The target is the DUF7344 domain-containing protein from Haloterrigena.

Target sequence: MTECPIVNRNDVEVCSCTAGNVLRLLSNARRRTVVSVLERSERDSMDVDRLVSTLADEHTDMSAETWKMELHHRHLPALEDGDVIEYDSRSGTVRYYRCKLIADVLAAVEANCSRR

Starting minibinder sequence: GSFSEEELIELFREFLNEDDDFFDEDEEFSEENLRAFMIMLQVLAKHFPETYEEFMKKLKRRLRG

Folding the sequences together gives this model.
Amino acid sequence: MTECPIVNRNDVEVCSCTAGNVLRLLSNARRRTVVSVLERSERDSMDVDRLVSTLADEHTDMSAETWKMELHHRHLPALEDGDVIEYDSRSGTVRYYRCKLIADVLAAVEANCSRR
Amino acid sequence: GSFSEEELIELFREFLNEDDDFFDEDEEFSEENLRAFMIMLQVLAKHFPETYEEFMKKLKRRLRG
């Protein structure tokens, strides 16, 4: 099983992601950073502690404790509600379900926001 | 398919008002997030045109009333 090409009740190439859901999830800059790390991962699953350390390393203006708190109170719940991740509290693991719309949107935003 | 900046701002405000979930941070309505919203709309229009059209119909309907 590769990516989820069509998880929506009907459509084309959008998995569990509708336009409204993806726009809502990715309208937050810090949440975009979280998803970007997940997108870059070689595997579909990532330990939350590793996710936290990666975020803190790339964004030194926020501590790992702050990232961990925001992940658990805002980002993981929002992403799980949007069916983009599954969080297993027993193993501390986040499983990421890839979505072409998210990948395309993130790439476009990063290219435009990082230009010099 | 172009929007004036004023139309884009109004669409973004209506989008942020659409659900009951509050964005607790002042930064949800910011230049950075507005630009990201614009870019996301462009991606939808180019790569997912039917999805884009349905989304825009719903959003424009909310703007009218």

All structures and binding outcomes described here were computed, and none was measured.

## Round 1: D24E and M40Y

The binder's Asp24, in helix 2, grazed target Arg74, while its Met40, in helix 3, rested against target Leu23, Leu26 and Val105. The binder with D24E and M40Y was predicted to underperform the starting design, which remained the baseline. No reliable bound structure emerged. A rigid tyrosine ring may fit this hydrophobic patch less well than flexible methionine, though neither change was tested alone.

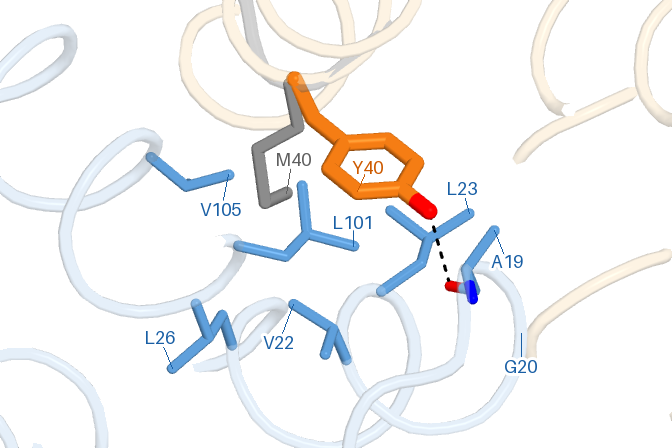
M40Y beside target Leu23, Leu26, Leu101 and Val105, with the old side chain gray, the new one orange and target residues blue. Dashes in these pictures mark polar contacts in a single prediction; the text goes by what most predictions agree on, which may be fewer bonds.

## Round 2: E27D and M40D

Glu27, in binder helix 2, formed a salt bridge with target Arg30, and Met40 covered the same hydrophobic patch. With E27D and M40D made, binding was likely to be poorer. The variant could not be placed with confidence. Burying a carboxylate among leucines is usually costly, and the shorter acid at 27 may also have struggled to reach the arginine.

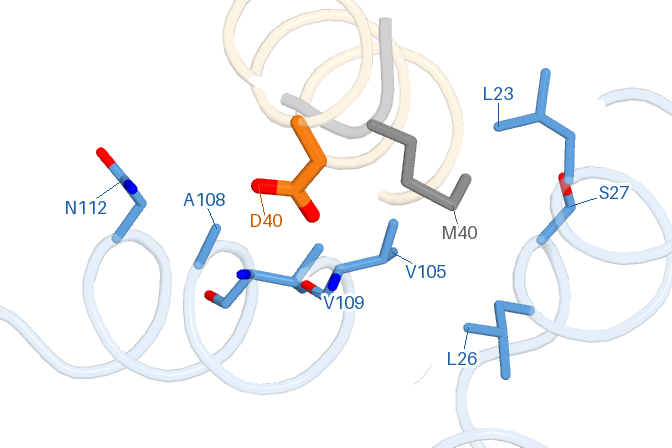
M40D near target Leu23, Leu26 and Val105, with the variant overlaid on the earlier design's pose.

## Round 3: A36Y and M40E

The binder's Ala36 touched target Val109, one helical turn from Met40 and its nonpolar partners. The prediction for A36Y with M40E was that binding went down. The bound arrangement was uncertain. Glutamate is nearer to methionine in length but still charged, and tyrosine may have crowded the space that alanine had occupied.

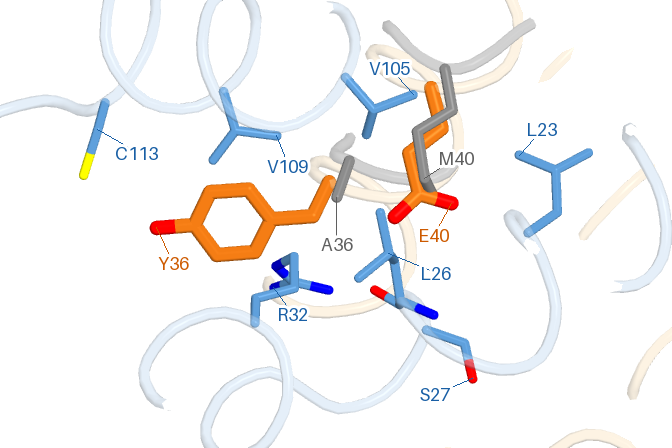
M40E and A36Y with target Leu23, Leu26, Arg32, Val105 and Val109.

## Round 4: E25Q, E27A and N33K

The binder's Glu25 and Glu27 paired with target Arg30, while Asn33, in helix 3, lightly brushed target Ser27, Ala29 and Arg32. For the E25Q, E27A and N33K variant, binding was expected to be weaker than the baseline's. No dependable complex was obtained. Removing acids and adding a lysine plausibly made the binder a poorer electrostatic match for this arginine-rich stretch.

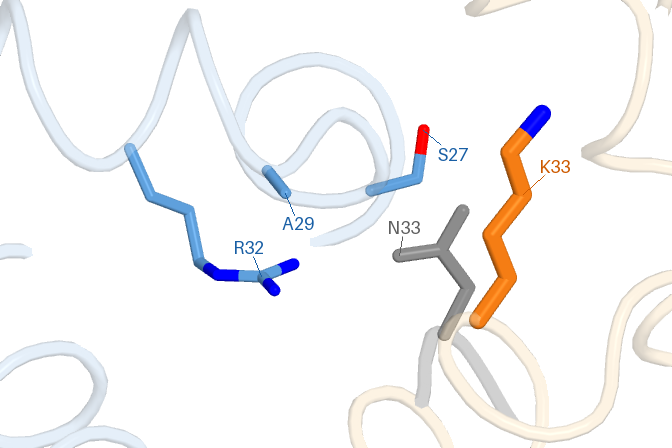
N33K with target Ser27, Ala29 and Arg32.

## Round 5: M40I and L44I

In binder helix 3, Met40 met target Leu23, Leu26 and Val105, and Leu44 met target Ala19, Leu23 and Leu101. M40I with L44I was expected to leave binding about as it was, so the baseline stayed. The isoleucines kept those partners. Binder Phe15 gained target Gly20, while binder Ala36 and Thr51 lost target Val109 and Ala19, respectively. The patch seemed to tolerate a new shape when the side chains stayed aliphatic.

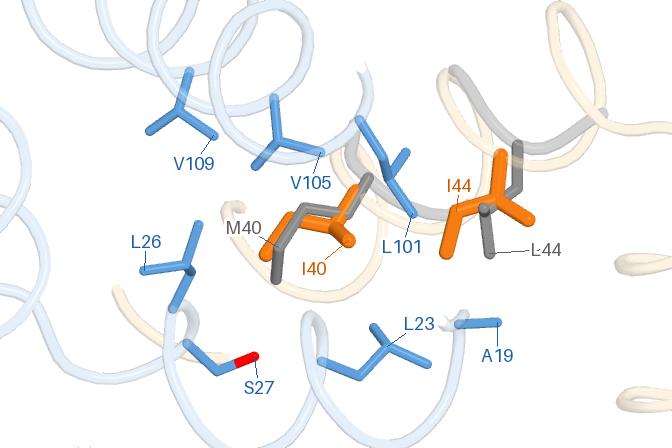
M40I and L44I with target Ala19, Leu23, Leu26, Leu101 and Val105.

## Round 6: F37M and M40K

The binder's Phe37, in helix 3, only skimmed target Leu23, part of the patch beneath Met40. F37M with M40K was likely a setback for binding. Its position on the target was unresolved. Lysine fared as the acids had, suggesting that position 40 disfavored charge of either sign, although every such test included another change.

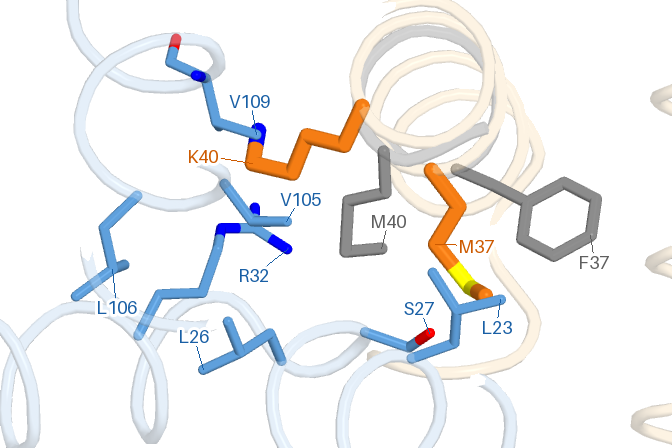
M40K and F37M near target Leu23, Leu26 and Val105, with the variant overlaid on the earlier design's pose.

## Round 7: L44H and Y52F

The binder's Leu44 lay against target Ala19, Leu23 and Leu101, whereas Tyr52, in helix 4, had no lasting target contact. The binder with L44H and Y52F was predicted to outbind the baseline, and it became the new one.

His44 kept leucine's partners, added target Val22 and hydrogen-bonded to the backbone of target Ala19. Nearby, binder His47 reached target Lys100 and hydrogen-bonded to Asp104, and binder Phe48 picked up target Ala19 as Thr51 let go. Histidine's ability to combine packing with a hydrogen bond may have helped, but a contribution from Y52F could not be excluded.

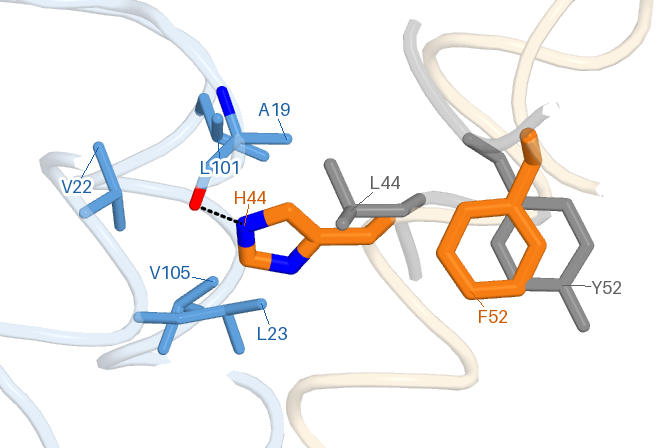
L44H and Y52F with target Ala19, Val22, Leu23, Leu101 and Val105.

## Round 8: D19N and L41M

Asp19, in binder helix 2, just reached target Arg24, and Leu41, in helix 3, leaned on target Leu23. With D19N and L41M made, binding was likely to be poorer. Asn19 settled against Arg24 and Met41 kept Leu23, while binder Phe15 and Phe22 gained target Ser27 and Arg31, respectively. These contacts did not explain the decline; losing a negative charge near arginines was one possible cause.

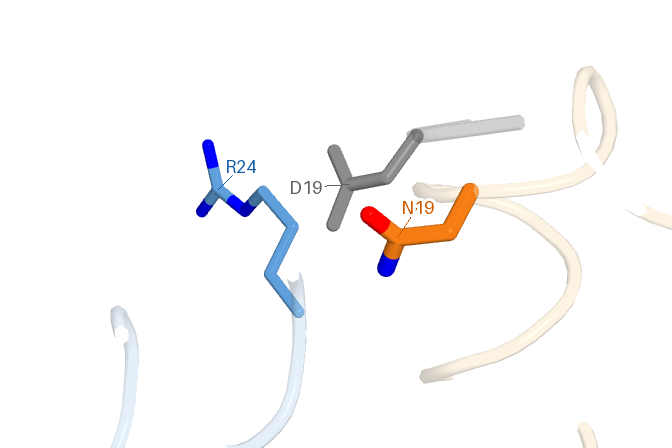
D19N with target Arg24.

## Round 9: I39V and H47R

In binder helix 3, Ile39 contacted target Ala108, Val109 and Asn112. His47 lay against target Lys100, Leu101 and Asp104, hydrogen-bonding to the last. The computed call for I39V with H47R was that binding dropped. With no trustworthy bound structure, the cause was unclear, though valine offers less packing surface and arginine is more flexible than histidine.

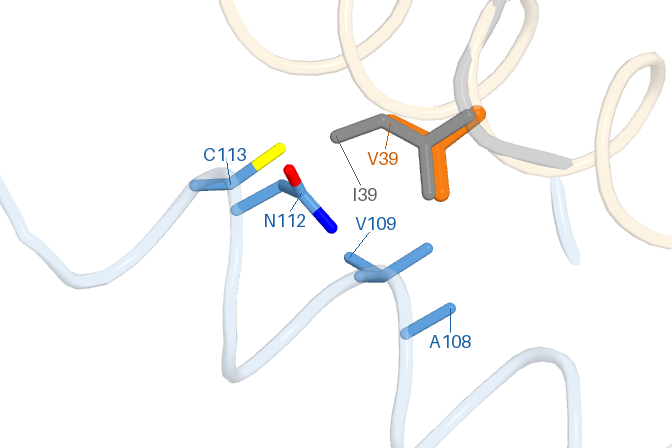
I39V with target Ala108, Val109, Asn112 and Cys113.

## Round 10: F22E and F23D

In binder helix 2, Phe22 had no stable partner, and Phe23 lay against target Arg74. For the F22E and F23D variant, binding was expected to be weaker than the baseline's. Glu22 remained unengaged, while Asp23 formed a salt bridge with Arg74. An ion pair competing with water may not have repaid the loss of aromatic packing.

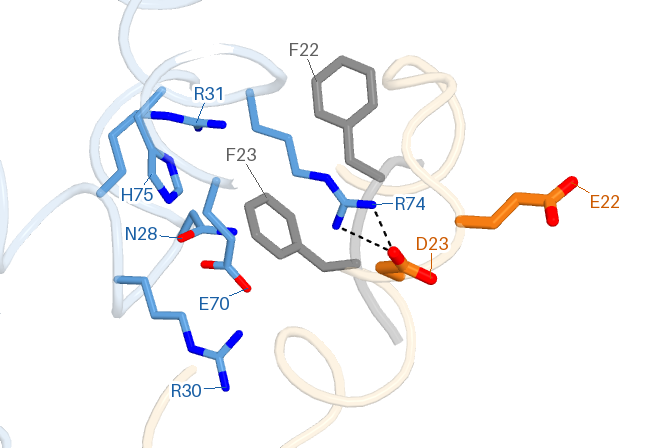
F23D and F22E with target Asn28, Arg30, Arg31 and Arg74.

## Round 11: I39V, H47R and F55W

The changes at Ile39 and His47 from round 9 returned alongside F55W. Phe55, in binder helix 4, covered target Ala19, Gly20 and Leu23. Together they were expected to improve binding, and all three entered the baseline.

Val39 and Trp55 kept their predecessors' partners, and Arg47 touched target Leu101 and salt-bridged to Asp104. Binder Phe15, Asp20 and Phe22 gained target Gly20, Arg74 and Met69, respectively, while binder Leu41 lost Leu23 and Val43 lost Asp104. Only F55W separated this variant from round 9, so it made the difference in this background. The broader indole probably covered more of the flat surface left by alanine and glycine.

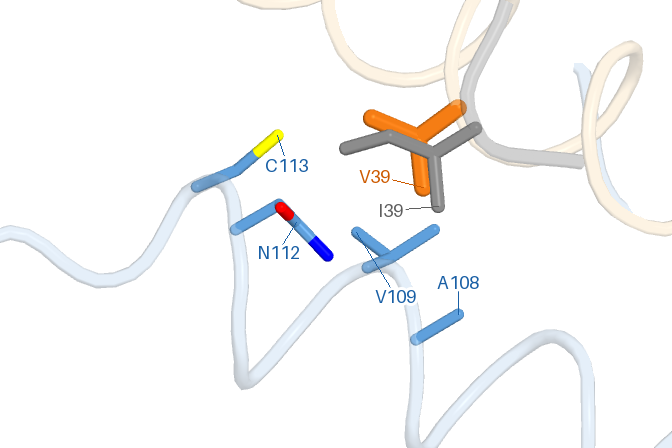
I39V with target Ala108, Val109, Asn112 and Cys113.

## Round 12: E27Y and E32W

The binder's Glu27 still paired with target Arg30, and Glu32, in helix 3, grazed target Cys113. E27Y with E32W was likely a major setback for binding. No convincing complex was found. Neither aromatic can form a salt bridge, so the loss of acidic groups may have mattered, as in round 4, perhaps compounded by added bulk.

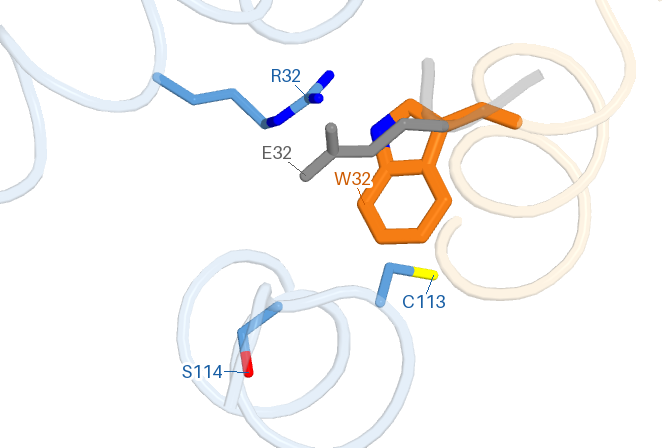
E32W with target Arg32, Cys113 and Ser114.

## Round 13: H44V and T51D

The binder's His44 contacted target Ala19, Leu23 and Leu101 and retained its hydrogen bond to the Ala19 backbone. Thr51, in helix 4, scarcely reached that alanine. The binder with H44V and T51D was predicted to outbind the baseline, and replaced it.

Val44 touched target Ala19 and Leu23, Asp51 closed against Ala19, and binder Phe22 lost target Met69. The hydrogen bond from round 7 thus appeared dispensable. Closer contact at 51 may have helped, but the two changes were not separated.

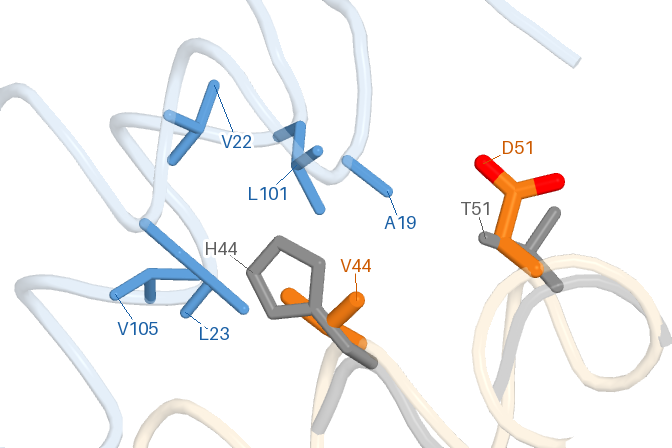
H44V and T51D with target Ala19, Val22, Leu23, Leu101 and Val105.

## Round 14: F15Q and F22E

Phe15, in binder helix 1, lay across target Gly20, Leu23 and Arg24, and Phe22 now met target His73 and Arg74. The prediction for F15Q with F22E was that binding fell sharply.

Gln15 only brushed target Leu23, Arg24 and Ser27, and Glu22 held no partner. Binder Phe48 and Trp55 lost target Ala19, and binder Glu28 lost its hydrogen bond to target Asn28. Binder Asp19 did pair with target Arg31, and Met40 and Leu41 regained Leu23, but these gains apparently could not replace the aromatic packing.

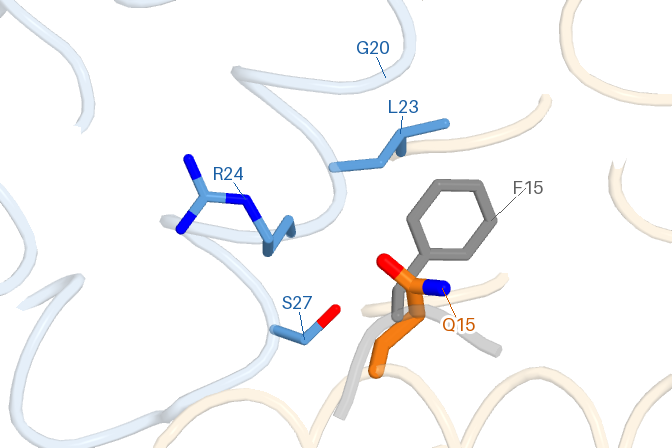
F15Q with target Gly20, Leu23, Arg24 and Ser27.

## Round 15: D21E and L59A

Neither Asp21, in binder helix 2, nor Leu59, in helix 4, consistently touched the target. For the D21E and L59A variant, binding was expected to be stronger than the baseline's, and both changes were kept. The new residues also stayed off the interface. Binder Phe22 regained target Met69 and binder Ala36 loosened from target Val109, shifts that did not explain the gain.

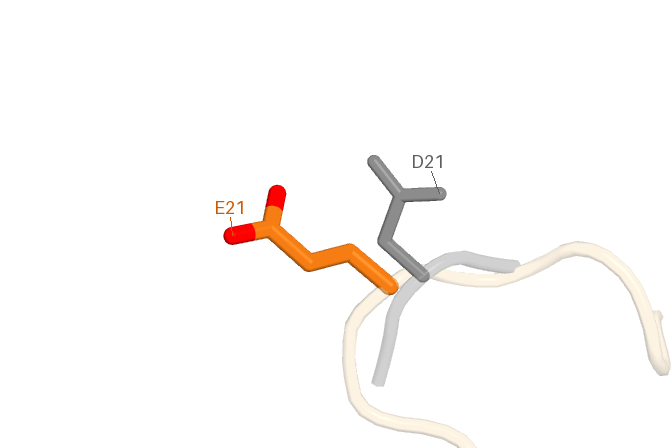
D21E, with no target residue near enough to be drawn.

## Round 16: D20L and L41Y

Asp20, in binder helix 2, lay against target Arg74 in a salt bridge, while Leu41 made only faint contact with target Leu23. D20L with L41Y was expected to weaken binding greatly. Leu20 found no partner, and Tyr41 remained marginal. Binder Phe22 lost target Met69 and His73, and binder Glu28 lost its own salt bridge to Arg74, suggesting that Asp20 had helped hold this helix in place.

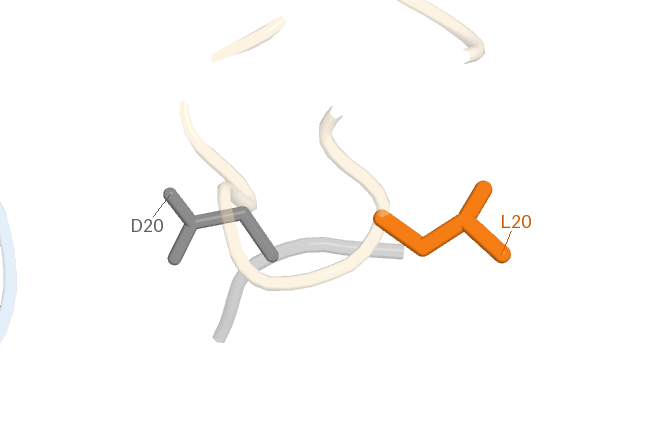
D20L, with the old binder overlaid on the new pose and no target residue near enough to be drawn.

## Round 17: F15M and M40Y

The binder's Phe15 covered target Gly20, Leu23 and Arg24, with a backbone hydrogen bond to Ser27. Met40 sat against target Leu26, Val105 and Val109. F15M with M40Y was likely a large setback for binding. The variant had no reliable placement. Either change could have been responsible, since both tyrosine at 40 and loss of the ring at 15 had accompanied earlier declines.

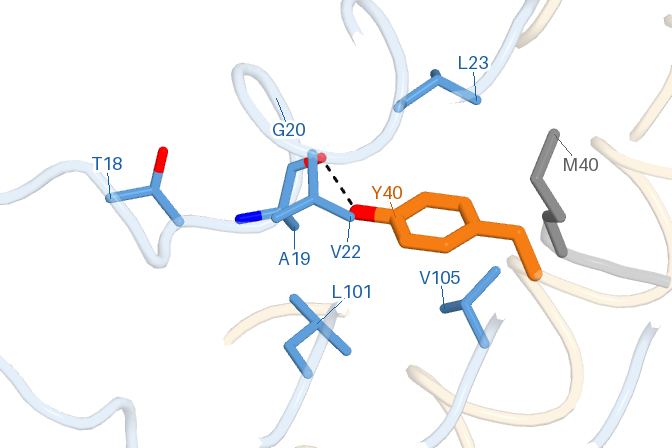
M40Y with target Ala19, Val22, Leu23, Leu101 and Val105.

## Round 18: A36S and L41M

In binder helix 3, Ala36 lightly touched target Arg32, Val109 and Cys113, and Leu41 skimmed target Leu23. A36S with L41M was likely an improvement in binding, and both were carried forward.

Ser36 stayed peripheral, while Met41 settled onto Leu23. Binder Asp20 gained contact with target Asn28 and a salt bridge to Arg31, and Phe23 took over its packing against target Arg74. Binder Phe22 left target Met69 and His73. Methionine's reach may have helped, but L41M had also featured in the decline of round 8, so the accompanying change or the background probably mattered.

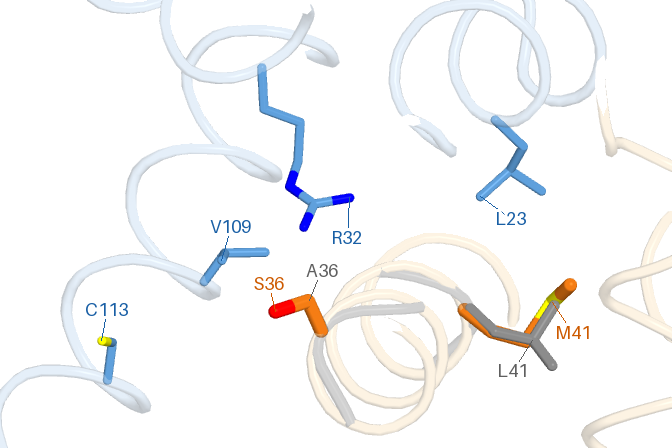
A36S and L41M with target Leu23, Arg32, Val109 and Cys113.

## Round 19: F15L, D19N and D24M

The binder's Phe15 still covered target Gly20, Leu23 and Arg24, and Asp19 grazed target Arg74. Binder Asp24 hydrogen-bonded to target Asn28 and salt-bridged to Arg30 and Arg74, though it lay near the like-charged Glu70. The binder with F15L, D19N and D24M was predicted to underperform the baseline by a wide margin.

Leu15 kept only Leu23, Asn19 met Arg24, and Met24 had no lasting contact. Binder Asp20 also lost target Asn28, Arg31 and Arg74. Reduced packing and a disrupted charge network probably both contributed.

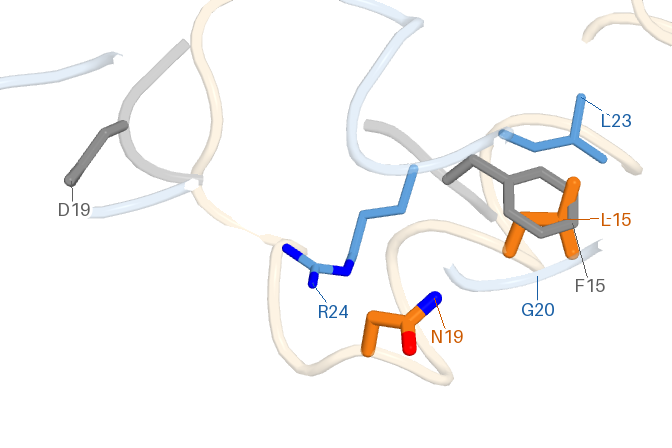
F15L and D19N with target Gly20, Leu23 and Arg24.

## What the predictions favor

The best design came from round 18. It carried D21E, A36S, I39V, L41M, L44V, H47R, T51D, Y52F, F55W and L59A, had a confidently modelled interface, and was predicted to bind far better than the start.

Final sequence: GSFSEEELIELFREFLNEDDEFFDEDEEFSEENLRSFMVMMQVVAKRFPEDFEEWMKKAKRRLRG

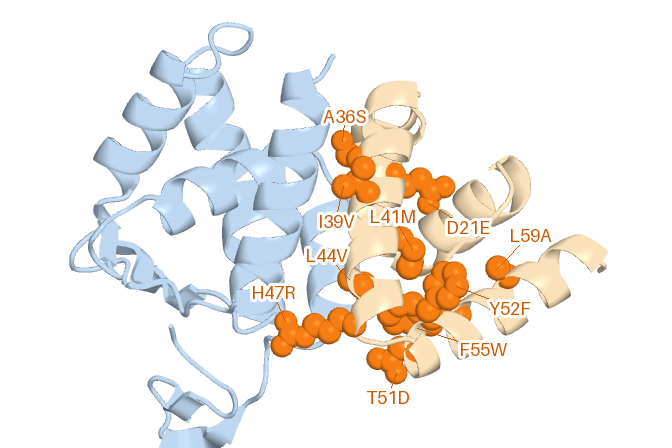
The final complex, with the target pale blue, the binder pale orange and side chains that differ from the start as orange spheres.

The predictions favored nonpolar cover for the target surface around Leu23 and Val105. Aromatics suited binder positions 15 and 55, with phenylalanine and tryptophan lying over target Gly20 and Leu23, while binder Phe48 covered target Ala19 and Leu101. Helix 3 supplied valines at 39, 43 and 44 and methionines at 40 and 41. Position 44 accepted several side chains, whereas 40 held up only with methionine or isoleucine.

They also favored acids at binder positions 20, 24 and 27, facing target Arg30, Arg31 and Arg74, and a hydrogen-bond donor or positive charge at 47, facing target Asp104.

Although the changes came in groups, the predictions argued against charge or tyrosine at binder position 40, nonaromatic residues at 15, removal of the arginine-facing acids, and trading the phenylalanines at 22 and 23 for more acids.